Designing an antibody Fv against a lipoyl-binding domain

The target is a lipoyl-binding domain-containing protein from Chloroflexota, and the sequence here may be just one domain of it.

Target sequence: MALIEVKMPKYGMTMTHGIIAKWHVSEGDHIEKGQPLLTIETEKVSTDLEAPASGTVVELTFAQDDEAEVGAVIAYIEES

The binder is an antibody Fv, with each chain numbered sequentially from its first residue.

Starting sequences: VH: QVQLVQSGGGLVKPGGSLRLSCAASGFNFRYSLMSWIRQAPGKGLEWVSDIERGSDEAEYADFVKGRLTISRDNVKNSMYLHMNSLRVEDTAVYYCARFTPSKAVWGQGTLVTVSA VL: EIVMTQSPGTLSLSPGETATLSCRASQMVSSFYLAWYQQRRGQAPRLLIYGASRRHTDTPDRFRGSGSGTDFILTISRLEPEDFAVYYCQYRYDGPLTFGQGTKLEIK

Backbone model:
């Protein structure tokens, strides 16, 4: 089993951070690869970020409505 | 429901040894970064040590190097602080804690008194 | 190594007044990882503010965090008796977790 880090992606060259508009899961939930994990808002777009692996959500590092820097770990998934 | 329950502590003489325990529940202990924080009587909070997610890798404050050792037992969901060569200045309340950028969980604190 | 320096060391005020507490970092830090804690006598600390300005669950709206870079402020409006406590700022991005030395807010 591997611990997967989910990081705030960079959607544009000038993006420095994003807002976690909505978590679609809770800590302890099972998630499947490709399932929407959260909605990210930036200055220009609002888009879902999909789970990169199937497994159990270990930690949601930032709360809904929080800002996180590009590259910050925003969730941990224990790959099944 | 997330909880850290501490045990251990007490009075020891300088040069003595002690083990502090921190039992976790309500979260994924194995893959959580865990910390020890101490507070001497009437003083501020001072970071002691961390143990990394899913491993025995640890970091220590400079004042602690070589005397205190952090460990985890993922079967018992427990973290320990193994204290050796204790000094009077190690007298403090010791807290176990779990920090993320948006959350903090603290144990209730355990008093360690080092006195001749 | 980042050092967090709080001022003043002690602040004496009356209920109903506004407290302003300062936390200064020794170098530029990311506000996303700056937190404020309240510690009442005989208790473990509790998280009040995270991300420099985000109120944690159950933190009254009279607590307001602000600042960026090296300078961060906790403002407590309309002080209540339960607000007279010690306040710590905390920072960790990568490396050792750091606390400021604390500001004691005491009743005048």
């Amino acid at each position: 089993m591997a611990l997967i880090e989910v990081k705030m992606p960079k959607y544009g060259m000038t993006m420095t951070h994003g807002i976690i508009a909505k978590w679609h899961v809770s800590e302890g939930d099972h998630i499947e690869k490709g399932q929407p994990l959260l909605t990210i808002e930036t200055e220009k777009v609002s888009t879902d970020l999909e789970a990169p692996a199937s497994g159990t959500v270990v930690e949601l590092t930032f709360a809904q409505d929080d800002e996180a820097e590009v590259g910050a770990v925003i969730a941990y998934i224990e790959e099944s | 429901q997330v909880q850290l329950v501490q045990s251990g502590g007490g009075l020891v003489k300088p040069g003595g040894s002690l083990r502090l325990s921190c039992a976790a529940s309500g979260f994924n202990f194995r893959y959580s970064l865990m910390s020890w924080i101490r507070q001497a009587p009437g003083k501020g909070l001072e970071w002691v040590s961390d143990i990394e997610r899913g491993s025995d890798e640890a970091e220590y404050a400079d004042f602690v190097k070589g005397r205190l050792t952090i460990s985890r037992d993922n079967v018992k969901n427990s973290m320990y602080l193994h204290m050796n060569s204790l000094r009077v200045e190690d007298t403090a309340v010791y807290y176990c804690a779990r920090f993320t950028p948006s959350k903090a969980v603290w144990g209730q604190g355990t008093l360690v008194t080092v006195s001749a | 190594e980042i050092v967090m320096t709080q001022s003043p060391g002690t602040l004496s005020l009356s209920p109903g007044e506004t407290a302003t507490l300062s936390c200064r970092a020794s170098q530029m830090v990311s506000s996303f990882y700056l937190a404020w804690y309240q510690q009442r006598r005989g208790q473990a600390p509790r998280l009040l503010i995270y991300g420099a300005s985000r109120r944690h669950t159950d933190t009254p709206d009279r607590f307001r965090g602000s600042g960026s870079g090296t300078d961060f402020i906790l403002t407590i409006s309309r002080l209540e008796p339960e607000d007279f406590a010690v306040y710590y700022c905390q920072y960790r991005y990568d490396g050792p977790l750091t606390f400021g030395q604390g500001t004691k807010l005491e009743i005048k």

The site is an acidic surface of strands and loops, taking in the target's V58 to E69 along with L3, H17, E27, Y76 and E78. Every structure and binding effect described here is a computer's prediction, not a measurement. Each step makes replacements in the parent sequence, meaning the best design so far, and is compared with it.

1. What does heavy-chain S102G do, given that this CDR-H3 serine hydrogen-bonds to the backbone of the target's T61? Computed binding goes down sharply, and the parent stays. The variant cannot be placed on the target with confidence. Glycine has no hydroxyl and makes a loop more flexible, so a polar anchor is probably lost.

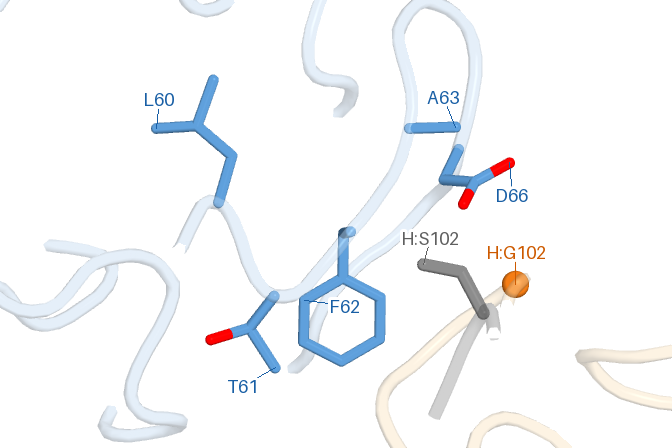
Heavy-chain S102G is laid onto the parent's pose near the target's T61, with the old side chain gray, the new residue orange and the target blue. The close-ups each come from a single predicted structure, whose polar contacts are dashed; the text follows the consensus of the predictions, so the two can differ.

2. Heavy-chain N28 rests against the target's V58, and light-chain S30 hydrogen-bonds to its E69: how does N28D/S30T fare? The pair is predicted to be very harmful and is dropped. No reliable pose emerges. Aspartate brings negative charge toward an acidic surface and threonine adds a methyl group, but either could be responsible.

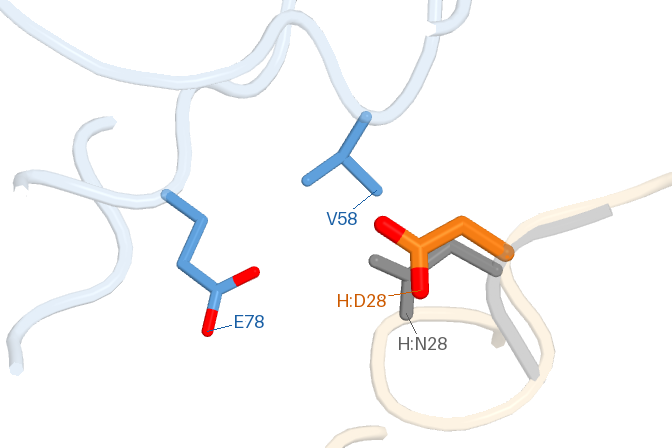
Heavy-chain N28D is laid onto the parent's pose beside the target's V58 and E78.

3. Light-chain F32 lies against the target's H17, E67, A68 and E69, while light-chain R54 bonds to the D65 backbone and pairs with D66. What follows from F32K/R54N? Computed binding falls steeply, so neither is kept. The binding mode becomes uncertain. Giving up an aromatic face and a salt bridge together may cost more than a lysine can recover, though their shares are unknown.

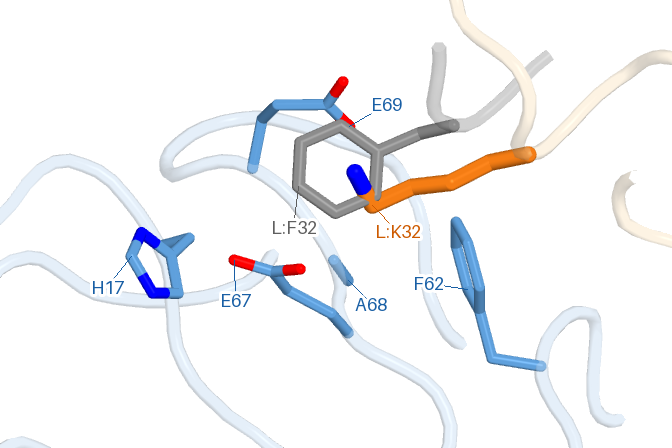
Light-chain F32K is shown with the target's H17, F62 and E67 to E69.

4. What about light-chain F32L/Y50R, which changes that same phenylalanine and a framework tyrosine that touches and hydrogen-bonds to the target's D66? Computed binding goes up a great deal, and this becomes the parent sequence. Light-chain R50 forms a salt bridge with D66, while L32 keeps the packing on E67 to E69 but misses H17. Heavy-chain S102 gains a backbone-to-backbone hydrogen bond with T61 and contact with A63. Charge pairing is a plausible cause, although this step alone cannot separate the replacements.

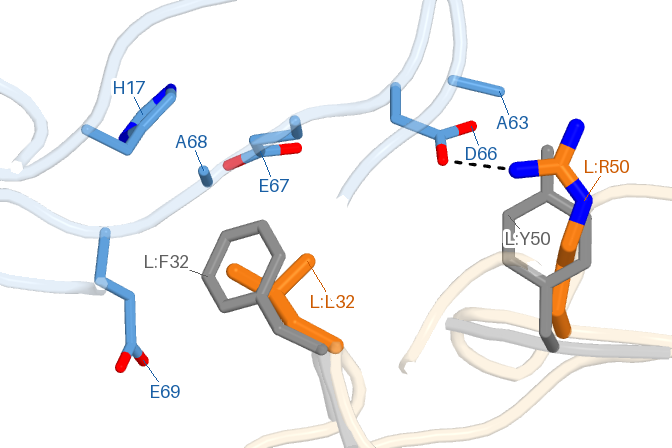
Light-chain F32L/Y50R is shown with the target's H17, A63 and D66 to E69.

5. Heavy-chain G54, in CDR-H2, has no lasting contact with the target, so what happens with G54I? It is predicted to be strongly harmful, and glycine stays. The isoleucine reaches the target's L3, but heavy-chain T100 loses its contact with E59. A branched side chain may strain a loop that relies on glycine's freedom, outweighing the added hydrophobic contact.

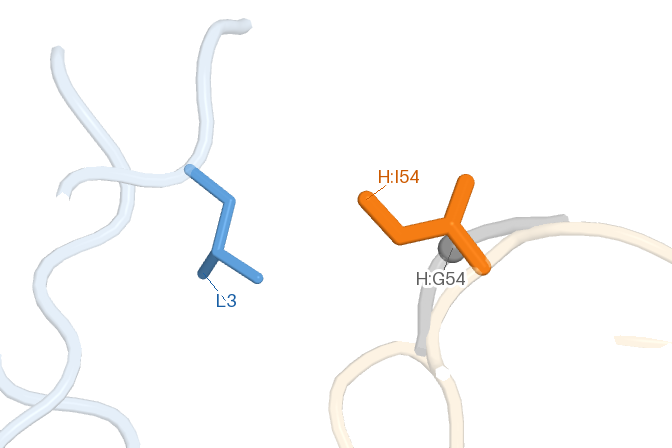
Heavy-chain G54I is shown beside the target's L3.

6. Light-chain L32 sits against the target's E67, A68 and E69; what does the reversal L32F do? It is predicted to be helpful and is carried forward. The ring regains H17, suggesting that a broad, flat side chain covers this patch more fully. The parent now differs from the start only by light-chain Y50R, which isolates that replacement as the source of the large predicted gain.

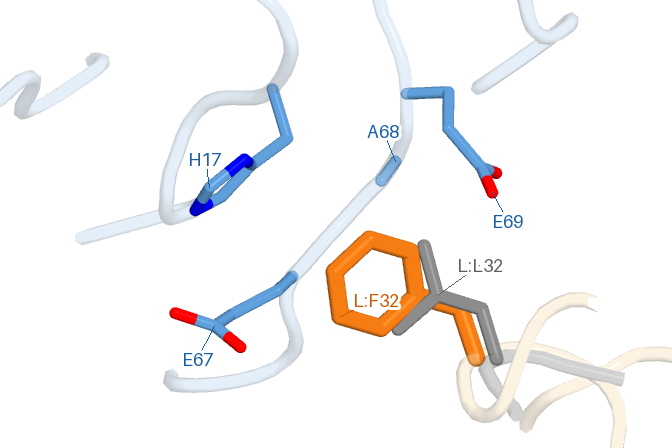
Light-chain L32F is shown with the target's H17 and E67 to E69.

7. Heavy-chain T100 touches the target's E59 and hydrogen-bonds to the T61 backbone. How does T100S compare? It is predicted to be harmless but brings no gain, so threonine remains. Serine keeps the hydrogen bond and gives up the packing on E59, which suggests that the methyl group contributes little.

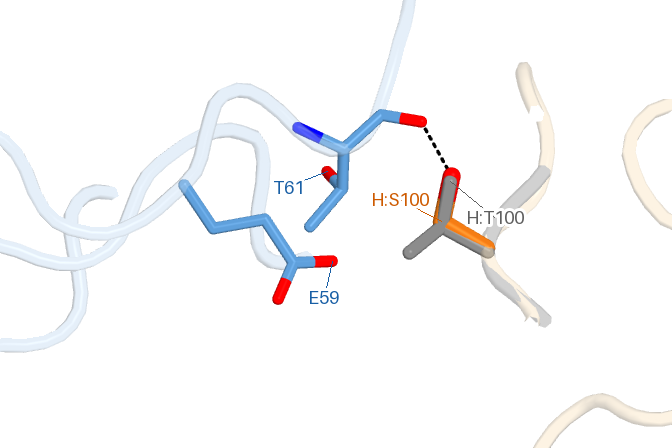
Heavy-chain T100S is shown with the target's E59 and T61.

8. What comes of heavy-chain F99L, at a CDR-H3 position with no steady contact with the target? Computed binding goes up, and the replacement joins the parent sequence. Leucine makes no steady contact either, but other contacts rearrange. Heavy-chain N28 gains a hydrogen bond to the target's E78, while heavy-chain R98 and S102 bond to the backbones of V58 and L60, respectively. Lost are the salt bridges from heavy-chain R98 to E59 and light-chain R54 to D66, and the bond from heavy-chain T100 to T61. The effect looks indirect, perhaps a resettling of the loop.

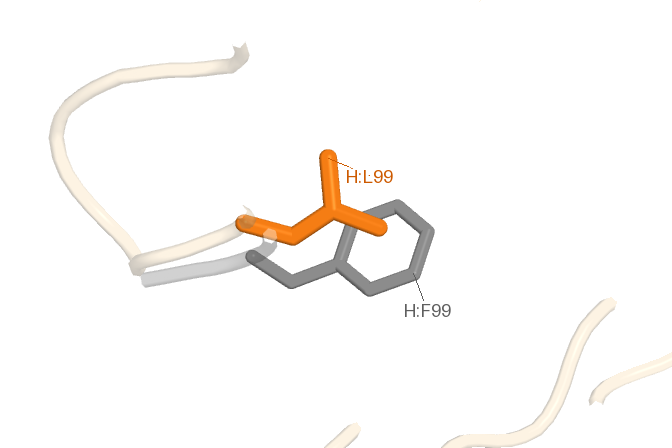
Heavy-chain F99L is shown with no target residue near enough to draw.

9. Heavy-chain R53 lies on the target's L3 and Y76, pairs with E59 and hydrogen-bonds to Y76. Where does R53K leave the design? Computed binding goes far down, and arginine is retained. Lysine keeps the packing and salt bridge but lacks the bond to Y76. Heavy-chain R98 trades its V58 bond for pairing with E59, and light-chain R54 pairs with D66 again. Charge alone seems insufficient at position 53, where arginine's flat, hydrogen-bonding tip probably matters.

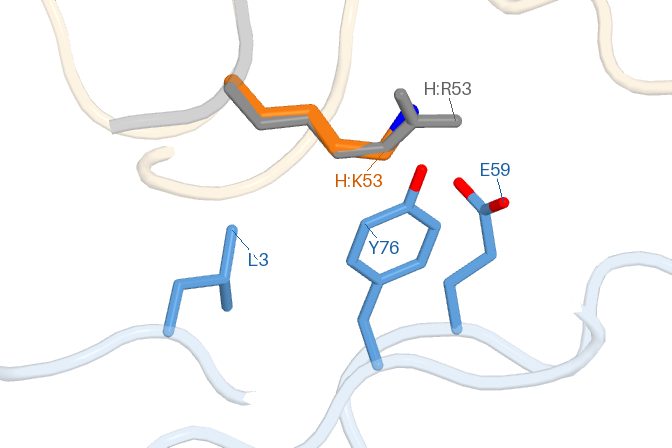
Heavy-chain R53K is shown with the target's L3, E59 and Y76.

10. By now heavy-chain S102 bonds to the target's backbone at L60 and T61 and nestles against F62 and A63, so what does S102I do? The change is predicted to be very harmful and is discarded. Isoleucine touches T61 to A63 but makes none of the hydrogen bonds. Among other shifts, heavy-chain P101 loses F62 and light-chain S30 loses E69. Taken with the glycine result, this points to a need for a small side chain with a hydroxyl.

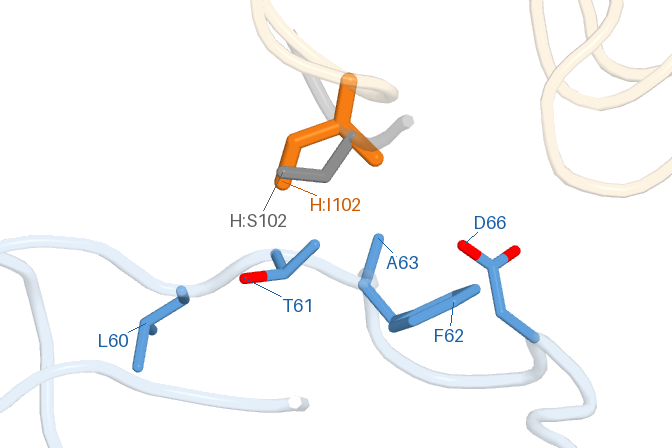
Heavy-chain S102I is shown with the target's L60 to A63 and D66.

11. Heavy-chain Y31 covers the target's L3, V58 and E78; what is the effect of Y31F? Computed binding is essentially unchanged, and the parent stands. Phenylalanine touches the same residues, so the ring apparently does the work on this partly hydrophobic patch, with little help from the hydroxyl.

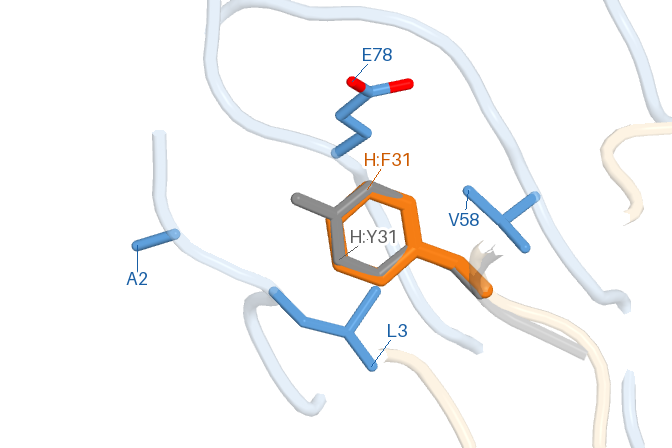
Heavy-chain Y31F is shown with the target's A2, L3, V58 and E78.

12. Heavy-chain T100 rests on the target's E59, and light-chain R54 touches D65 and bonds to its backbone. How does T100N/R54Y turn out? Computed binding drops heavily, so both are left behind. The asparagine hydrogen-bonds to E59 and touches T61, but the tyrosine only grazes D65 to E67, and heavy-chain R98 loses its bond to V58. Removing a positive charge beside acidic residues may be the cost, though neither replacement is tested alone.

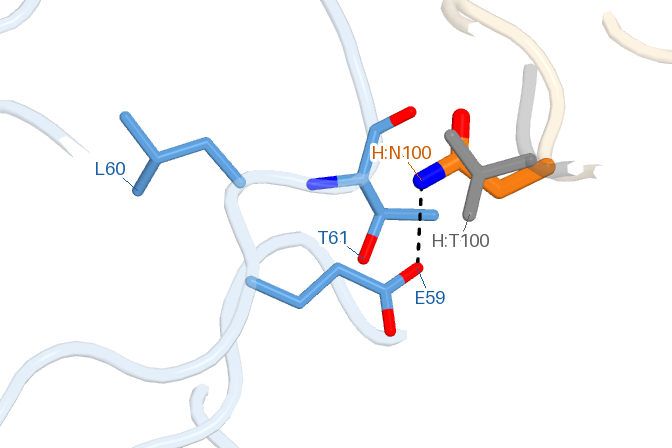
Heavy-chain T100N is shown with the target's E59, L60 and T61.

13. What happens with heavy-chain R53G, at the arginine that engages the target's L3, E59 and Y76? It is predicted to be severely harmful and is not kept. No dependable pose is found. Glycine offers none of the side chain's packing, charge or hydrogen bonding, and together with the lysine result this suggests a specific need for arginine.

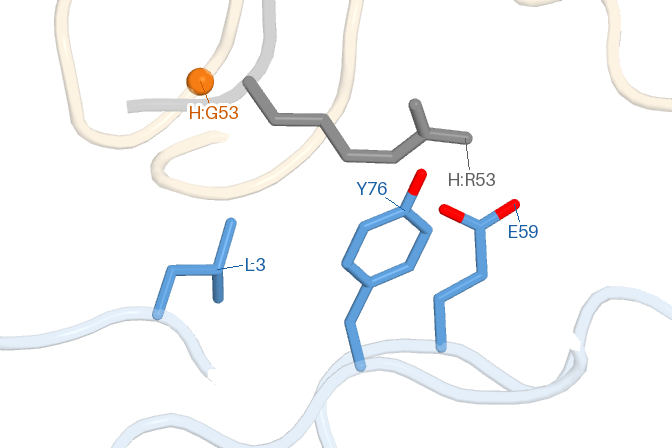
Heavy-chain R53G is shown with the target's L3, E59 and Y76.

14. Heavy-chain P101 presses against the target's T61 and F62, so how does P101A fare? Computed binding goes down by a wide margin, and proline stays. Alanine touches the same residues, and light-chain R50 and R54 even add contacts with D66, so the contacts do not explain the loss. Proline's rigidity may hold the loop in shape for neighboring S102.

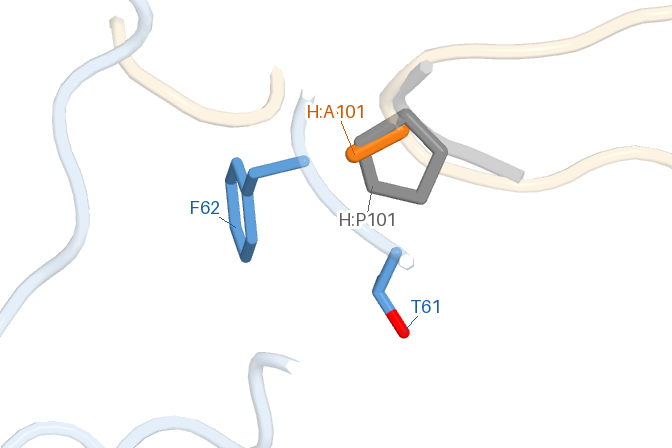
Heavy-chain P101A is shown with the target's T61 and F62.

15. Heavy-chain R98 pairs with the target's E27 and bonds to the V58 backbone. What does R98K change? It is predicted to be harmless, with no advantage to carry forward. Lysine pairs with E59 instead, while heavy-chain T100 and K103 lose their packing on E59 and E27, respectively. With several glutamates in reach, either positive side chain seems able to find a partner.

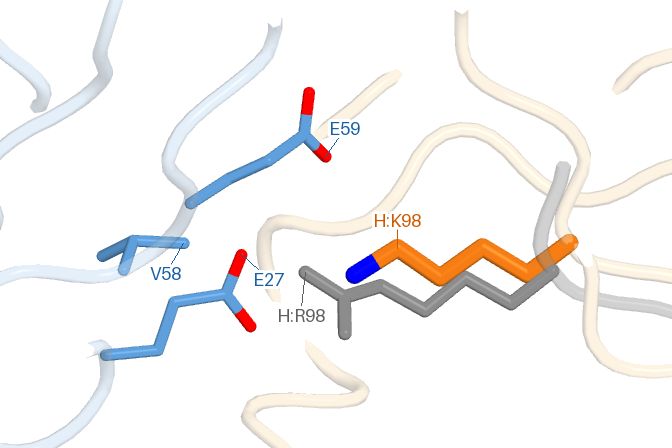
Heavy-chain R98K is shown with the target's E27, V58 and E59.

16. Heavy-chain P101 meets the target's T61 and F62, and light-chain F32 spans H17 and E67 to E69; what results from P101Y/F32S? The combination is predicted to be highly harmful and is set aside. Tyrosine still contacts T61 and F62, but serine merely brushes its surroundings. New contacts from light-chain Y33 to E69, and from light-chain R50 and R54 to D66, do not compensate. Lost rigidity and lost aromatic packing could each contribute.

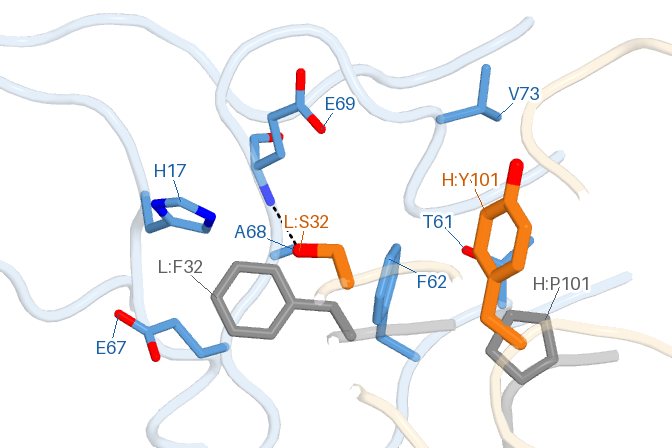
Light-chain F32S and heavy-chain P101Y are shown with target residues including H17, T61, F62 and E67 to E69.

17. Heavy-chain K103 forms a salt bridge with the target's E27, as light-chain R50 does with D66. What does K103Y/R50A do? Computed binding goes down greatly, leaving the parent in place. The pose shifts, with the tyrosine just skimming D66 and the alanine making no stable contact. Heavy-chain S102 loses its bond to L60 and its backbone pairing with T61, and light-chain R54 lets go of D65. The two positive charges may help position the Fv, though their separate roles are unresolved.

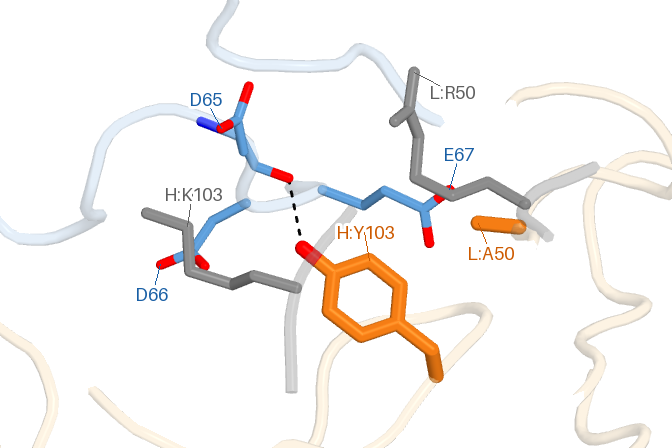
Heavy-chain K103Y and light-chain R50A are shown near the target's D65 to E67, with the old binder laid onto the new pose.

The best design overall comes from step 8 and differs from the start by light-chain Y50R and heavy-chain F99L. Its computed binding is far above that of the starting Fv, and its interface is modelled with confidence.

Final sequences: VH: QVQLVQSGGGLVKPGGSLRLSCAASGFNFRYSLMSWIRQAPGKGLEWVSDIERGSDEAEYADFVKGRLTISRDNVKNSMYLHMNSLRVEDTAVYYCARLTPSKAVWGQGTLVTVSA VL: EIVMTQSPGTLSLSPGETATLSCRASQMVSSFYLAWYQQRRGQAPRLLIRGASRRHTDTPDRFRGSGSGTDFILTISRLEPEDFAVYYCQYRYDGPLTFGQGTKLEIK

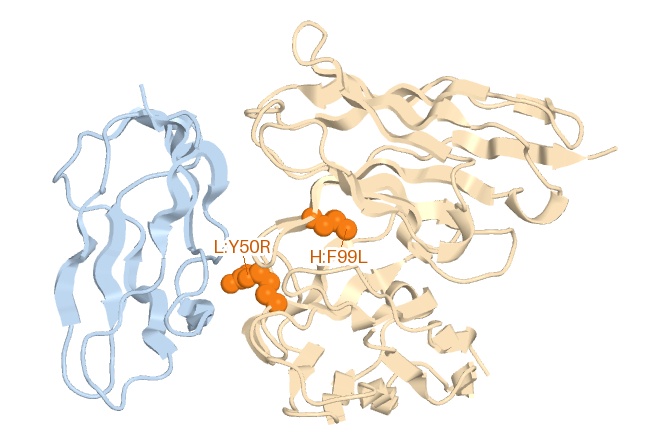
The whole final complex has the target in pale blue, the binder in pale orange and the side chains that differ from the start as orange spheres.

So what does this target want from a binder? The predictions favor positive side chains facing its acidic residues, especially light-chain R50 at D66 and heavy-chain R53 at E59 and Y76, where lysine is no substitute. Heavy-chain position 98 accepts arginine or lysine. Heavy-chain K103 and light-chain R54 also look worth keeping, although they are changed only in pairs.

Along the target's L60 to A63, the predictions favor rigid heavy-chain P101 and small, hydrogen-bonding S102, with leucine at nearby position 99 and threonine or serine at 100. Aromatic rings suit the flanks: light-chain F32 over H17 and E67 to E69, and heavy-chain tyrosine or phenylalanine at 31 over L3 and V58. They argue against a bulky residue in place of heavy-chain G54, against removing positive charges, and against trading backbone hydrogen bonds for hydrophobic contact.